Designing a minibinder against a nonstructural protein from unclassified Microviridae

Target sequence: MIYKIYSIFDAKVEAYLAPIFLRSHGEAIRSFEGAALDEKSQFHRNAEDYTLFHLGEFDDSTALFQMEMIPVPLAKAHEVLARQASAA

Starting binder sequence: SARRRSARLRRAMALALRRIARTGLYRRFRRRGYSAEERLRLIAANRASSLDLYDFLYGYTGDDDLYRLQRRAANRFYDALERRVRRRARRR

Backbone model:
């Protein structure tokens, strides 16, 4: 089984949050969108600061760990909010 | 087995944390001249955001083992960062 490894970069602090393991980019993006749309979350209140990245993969069956050479951006919280407002 | 899966996931989490620690919050503290109090506040904010994200993910995945593993590993990581900040503040 392959876990994909993601993190959110906080541009104000210039630091990644602790990593998350999910099965697909779609799952990661949907989860991040949910966090960005939650009015109580920092991902909503400070949406300009947060970007979702793919960092690499972990094969649970072989324990092989492969990292991207550089993190790959997948979504920005402020763009999620902008798209949702337009779709409404 | 569940124990072997948990051990492999703990190792993967530790490796991923080590990778991002070298480029993230730790490097920024070195470059900007933040006080110890400011550094602890930023670590606490980063921890809170990480744990909030795990709570949202748990609502999506329902994977109890992954949720608990990630929260525990993240808290250990942030505890170690706080300890490092406090140790450096005492160094004379």
């Amino acid at each position: 089984m392959i876990y994909k490894i993601y993190s959110i970069f906080d541009a104000k602090v210039e630091a990644y949050l602790a990593p998350i393991f999910l099965r697909s980019h779609g799952e990661a993006i949907r989860s991040f969108e949910g966090a960005a749309l939650d009015e109580k979350s920092q991902f909503h209140r400070n949406a300009e600061d947060y970007t979702l990245f793919h960092l690499g993969e972990f094969d649970d069956s072989t324990a092989l760990f492969q990292m991207e050479m550089i993190p790959v951006p997948l979504a920005k919280a402020h763009e999620v909010l902008a798209r949702q407002a337009s779709a409404a | 087995s569940a124990r072997r899966r948990s051990a492999r996931l703990r190792r993967a989490m530790a490796l991923a944390l080590r990778r991002i620690a070298r480029t993230g919050l730790y490097r920024r503290f070195r470059r900007r001249g933040y006080s110890a109090e400011e550094r602890l506040r930023l670590i606490a904010a980063n921890r809170a955001s990480s744990l909030d994200l795990y709570d949202f993910l748990y609502g999506y995945t329902g994977d109890d083992d992954l949720y608990r593993l990630q929260r525990r590993a993240a808290n250990r990581f942030y505890d170690a960062l706080e300890r490092r900040v406090r140790r450096r503040a005492r160094r004379r």

All structures and binding effects described here are computed predictions, and none has been measured.

Trial 1. The starting design, our first reference, receives A16M and L25M in helix 1 and is predicted to bind more weakly. Binder A16 touches only target P19, whereas the longer methionine reaches a hydrophobic cluster of target I5, F21, F65 and M67. M25 trades the leucine's contacts with target V13 and A15 for Y16, and binder R5 loses its hydrogen bond to target Y3. The pair does not reveal which edit is costly, and neither is kept.

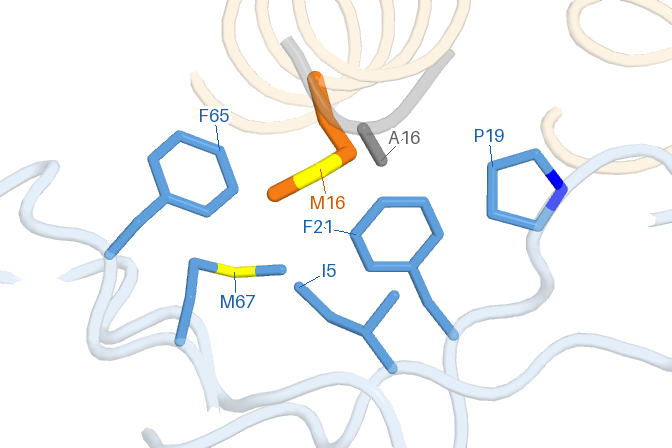
A16M near target I5, P19, F21, F65 and M67, with the old side chain gray, the new one orange and target residues blue. Throughout, dashed lines are the polar contacts of just the one model drawn; a bond that most other predictions lack is treated as absent in the text.

Trial 2. With M13W in helix 1 and F56S in helix 2, predicted affinity falls. The tryptophan keeps the methionine's contacts with target P19 and F21 and adds I20. Binder F56 lies against target A35, D38 and S41, but serine only grazes that area, and binder S49 and S50 lose their hydrogen bonds to the target. Removing the ring's broad contact surface is a plausible cause. The reference stands.

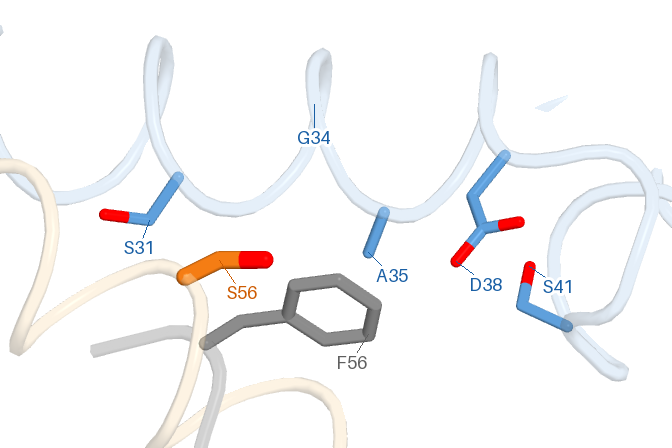
F56S beside target S31, G34, A35, D38 and S41.

Trial 3. L17N and A21V, both in helix 1, bring a large predicted gain. Binder L17 rests on target A18 and P19, while asparagine retains only P19. Binder A21 has no consistent partner, and valine just brushes the target's Y16 to P19 stretch. Several other helix 1 contacts disappear, so the contacts do not explain the gain. Both edits enter the reference.

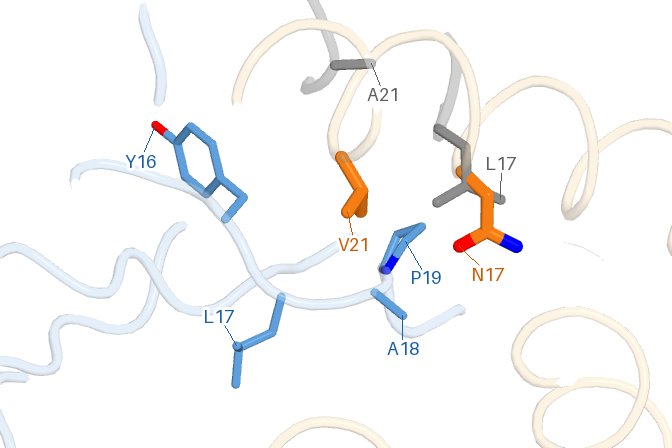
L17N and A21V beside target Y16, L17, A18 and P19.

Trial 4. L66F, in helix 3, is predicted to bind much more weakly. The leucine touches target F21, and phenylalanine reaches Y3 as well. Elsewhere, hydrogen bonds from binder R28 to the target K12 backbone and from binder S49 to target Q42 are lost. The rigid ring may shift how the binder sits, at a cost greater than the extra contact is worth. L66 stays.

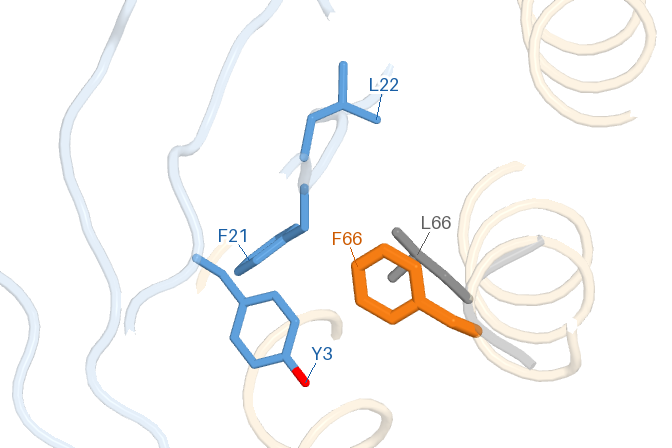
L66F near target Y3, F21 and L22.

Trial 5. Combining N17V in helix 1 with Y78A in helix 3 gives a large predicted loss. Valine touches target P19 just as asparagine does. Binder Y78 only skims target L17 and A18, and alanine has no lasting contact. These small differences hardly account for the result. The tyrosine may support the binder's own fold, or position 17 may prefer a polar group. Both edits are dropped.

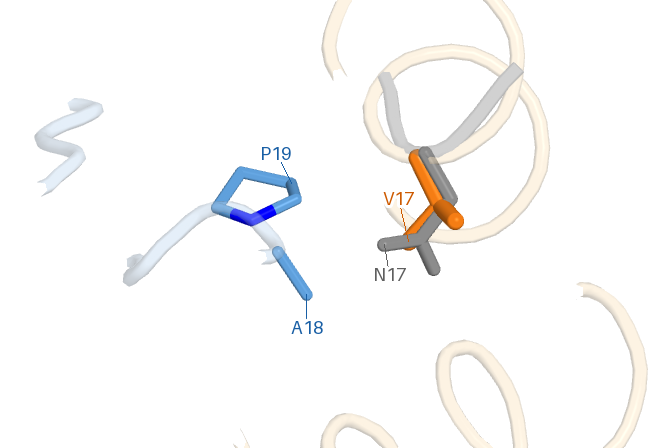
N17V beside target A18 and P19.

Trial 6. A74G, in helix 3, leaves predicted affinity about the same. Alanine and glycine both make only glancing contact with target A18, while a few helix 1 contacts come and go. The methyl group seems to contribute little to the interface, and the reference keeps its alanine.

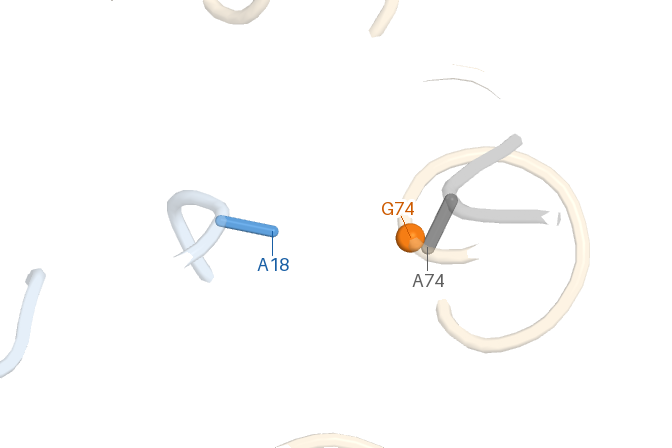
A74G near target A18.

Trial 7. The helix 2 edits S50D and L57Y produce a design predicted to bind far worse. In the reference, binder S50 hydrogen-bonds to the target A18 backbone, and binder L57 fits against target I20, L22 and S31. The variant cannot be placed reliably on the target, so its contacts are unknown. A charged group against the backbone or a large ring in a leucine's space could each be disruptive. Neither is adopted.

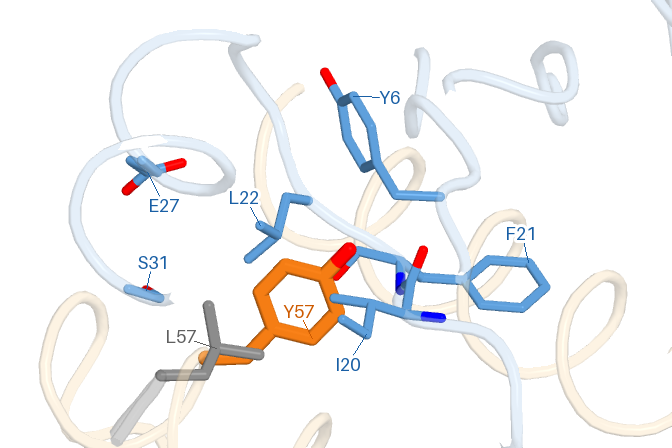
L57Y, with the variant laid onto the earlier design's pose, among target Y6, I20, F21, L22, E27 and S31.

Trial 8. Predicted affinity falls with L9T in helix 1 and L57I in helix 2. Binder L9 spans the rings of target Y3, F21 and F58, but threonine reaches only Y3. Isoleucine at 57 holds on to target L22 and lets go of I20 and S31. Binder A12 also loses target F21 and F65. Both new side chains branch close to the backbone and seem to cover less hydrophobic surface. The leucines remain.

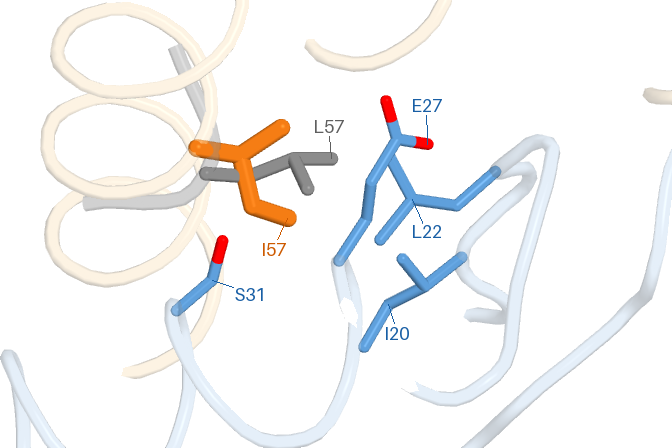
L57I near target I20, L22, E27 and S31.

Trial 9. L9Y in helix 1, together with Y78W in helix 3, is predicted to bind much more weakly. Binder L9 already meets three target rings, Y3, F21 and F58, while binder Y78 lies at the fringe of target L17 and A18. No trustworthy arrangement emerges for the variant. Both edits add bulk, so crowding at either site is possible. The reference is unchanged.

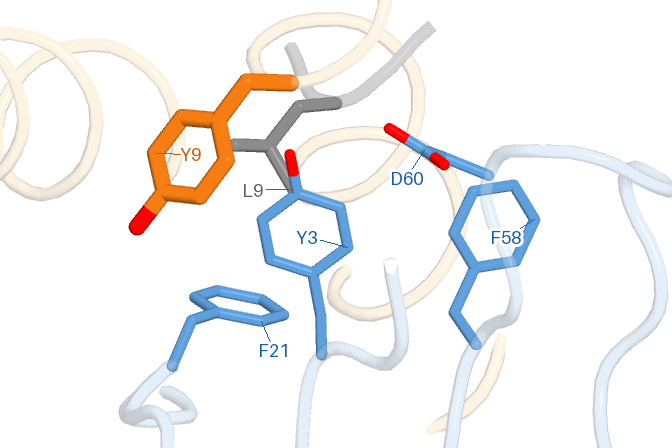
L9Y among target Y3, F21, F58 and D60.

Trial 10. With L53A and F56Y in helix 2, predicted affinity rises. Binder L53 touches target I8, I20 and F43, and alanine keeps only F43. Tyrosine at 56 preserves the contacts with target A35, D38 and S41, exchanging G34 for F43, and its hydroxyl may suit this partly polar surface. Binder Y58 now meets target I20 and hydrogen-bonds to the F21 backbone. Less bulk at 53 may let the helix settle differently, though neither edit is tested alone. Both are carried forward.

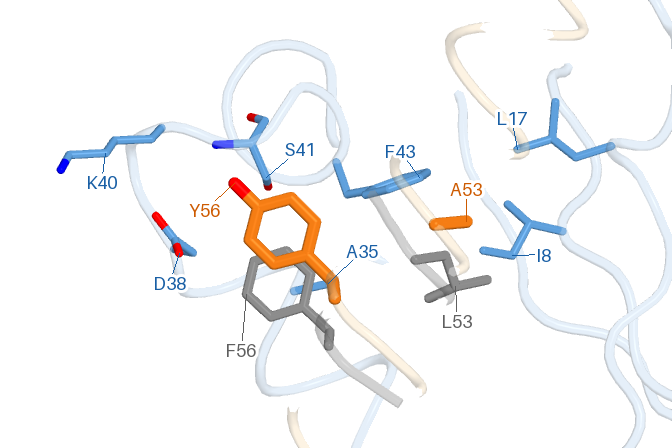
F56Y and L53A with target I8, L17, A35, D38, K40, S41 and F43.

Trial 11. S49D and Y58I, also in helix 2, make no clear difference to predicted binding. Like serine, aspartate touches target L17 and hydrogen-bonds to Q42, now through a backbone group, but it brings a negative charge near target D10. Isoleucine keeps the tyrosine's contact with target I20, giving up L22 and the bond to the F21 backbone. New contacts from binder L57 to target I8 and F32 may compensate. Neither edit is retained.

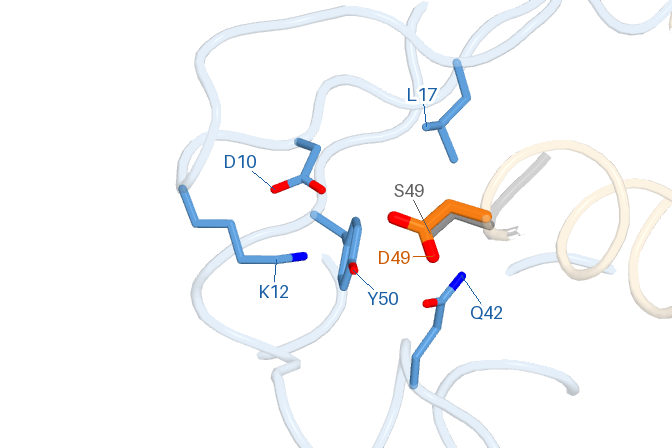
S49D near target D10, K12, L17, Q42 and Y50.

Trial 12. After L9V in helix 1 and L42M in helix 2, predicted affinity is essentially unchanged. Valine keeps target Y3 but no longer reaches F21 or F58, and methionine loses the leucine's contact with target V13. These contacts appear dispensable here. Since valine sheds the same partners as threonine in trial 8, that earlier loss may owe more to L57I or to threonine's polarity. The reference stays as it is.

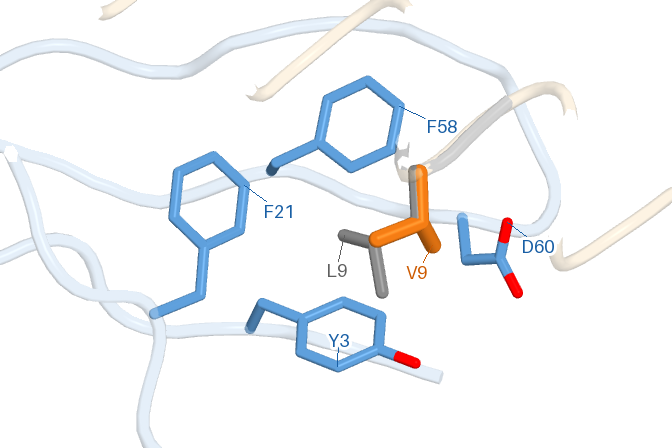
L9V beside target Y3, F21, F58 and D60.

Trial 13. Making N46D and D52Y in helix 2 leads to a predicted loss. Binder N46 hydrogen-bonds to the target Y16 backbone, whereas aspartate, which lacks the amide donor, merely grazes target L17. Binder D52 lightly touches target Q42 and F43; tyrosine lies against both and S41, and bonds to the K40 backbone. However, binder R28 loses its bond to the target V13 backbone and its salt bridge to E14. The lost polar links may outweigh the new packing, and both edits are set aside.

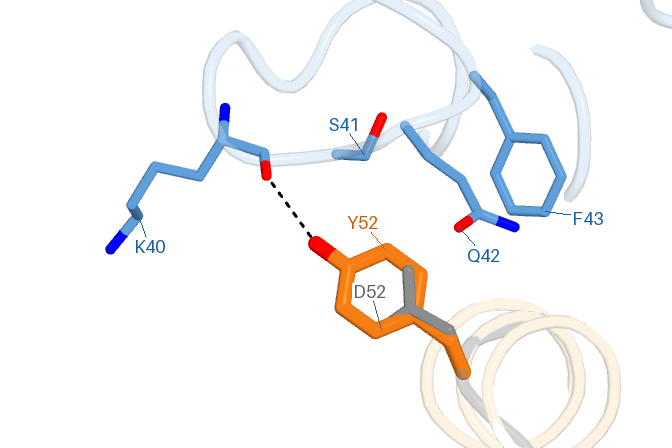
D52Y beside target K40, S41, Q42 and F43.

Trial 14. L66Q, in helix 3, is predicted to bind about as well as the reference. The leucine, which now rests on target Y3, gives way to a glutamine that hydrogen-bonds to the target F21 backbone. Read alongside trial 4, this suggests that the site tolerates a flexible polar side chain better than an aromatic ring. L66 is kept.

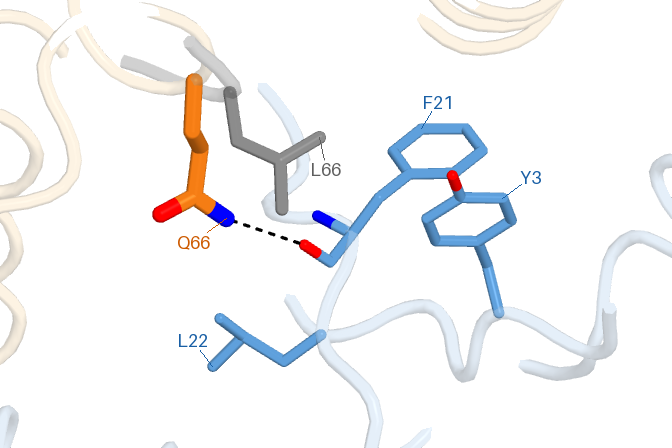
L66Q near target Y3, F21 and L22.

Trial 15. A16M returns to helix 1, this time alone, and the design is predicted to bind more tightly. Alanine touches target P19 and F21. Methionine keeps both and extends to I5, F65 and M67, probably filling hydrophobic space that a methyl group cannot reach. Binder R8 also gains a hydrogen bond to the target S61 backbone. This casts suspicion on L25M in trial 1, although the rest of the binder has changed since then. M16 joins the reference.

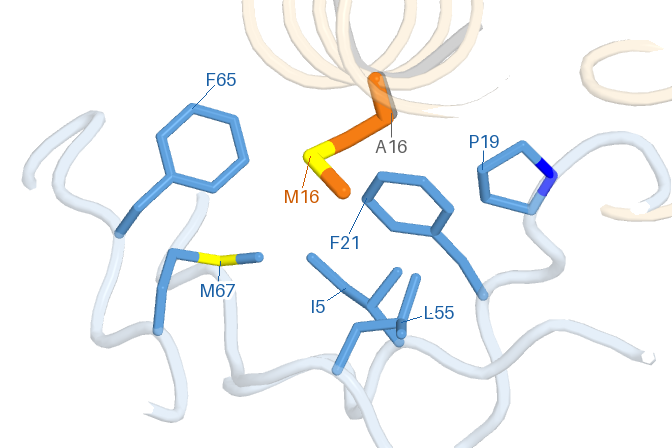
A16M among target I5, P19, F21, L55, F65 and M67.

Trial 16. With A12L in helix 1 and Y60W in helix 2, the design is predicted to bind worse. Neither larger residue finds a new partner: binder position 12 still touches target F21, F58 and F65, and position 60 still touches target R30 and S31. Binder M16 loses target F65, and binder R8 loses its bond to the target S61 backbone while gaining a salt bridge to D60. The leucine may crowd the neighboring methionine. Both edits are discarded.

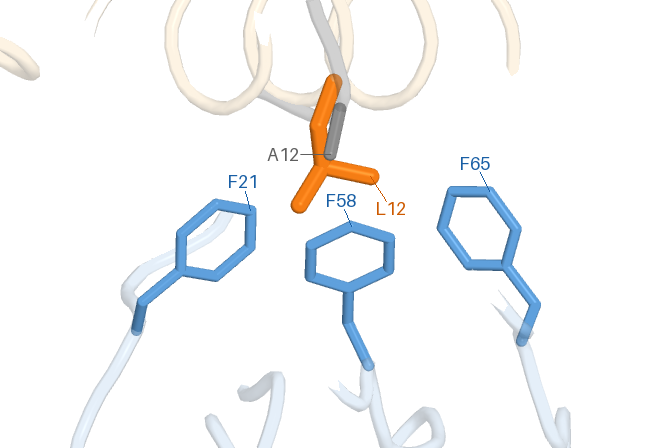
A12L beside target F21, F58 and F65.

The best design is the reference from trial 15. It carries A16M, L17N, A21V, L53A and F56Y, has a confidently modelled interface, and is predicted to bind far more tightly than the start.

Final binder sequence: SARRRSARLRRAMALMNRRIVRTGLYRRFRRRGYSAEERLRLIAANRASSLDAYDYLYGYTGDDDLYRLQRRAANRFYDALERRVRRRARRR

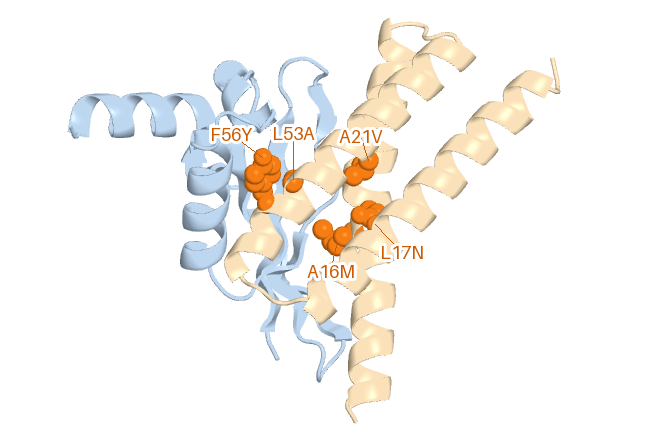
The whole final complex, with the target pale blue, the binder pale orange and side chains that differ from the start as orange spheres.

On helix 1, the predictions favor matching side chains to the target's hydrophobic patch around I5, F21, F58, F65 and M67. Binder position 16 benefits from a long, flexible methionine, the only gain traced to a single edit. Beside it, position 12 appears best left small, and position 9 accepts leucine or valine. N17 and V21 are favored as a pair near target A18 and P19.

On helix 2, they favor a small residue at 53 paired with tyrosine at 56, against target F43, A35, D38 and S41, and leucine at 57 against target I20. Hydrogen bonds from binder N46, S50, Y54 and Q70 to the target backbone between Y16 and F21 run through the middle of the modelled interface, and binder arginines pair with target E14 at its edge.

The clearest thing to avoid is an aromatic ring at binder position 66. Rings at 9 or 57, serine at 56, aspartate at 46 or 50, and replacing Y78 also accompany predicted losses, though always alongside a second edit. Throughout, the predictions favor side chains that fit the available space while leaving the binder's other contacts intact.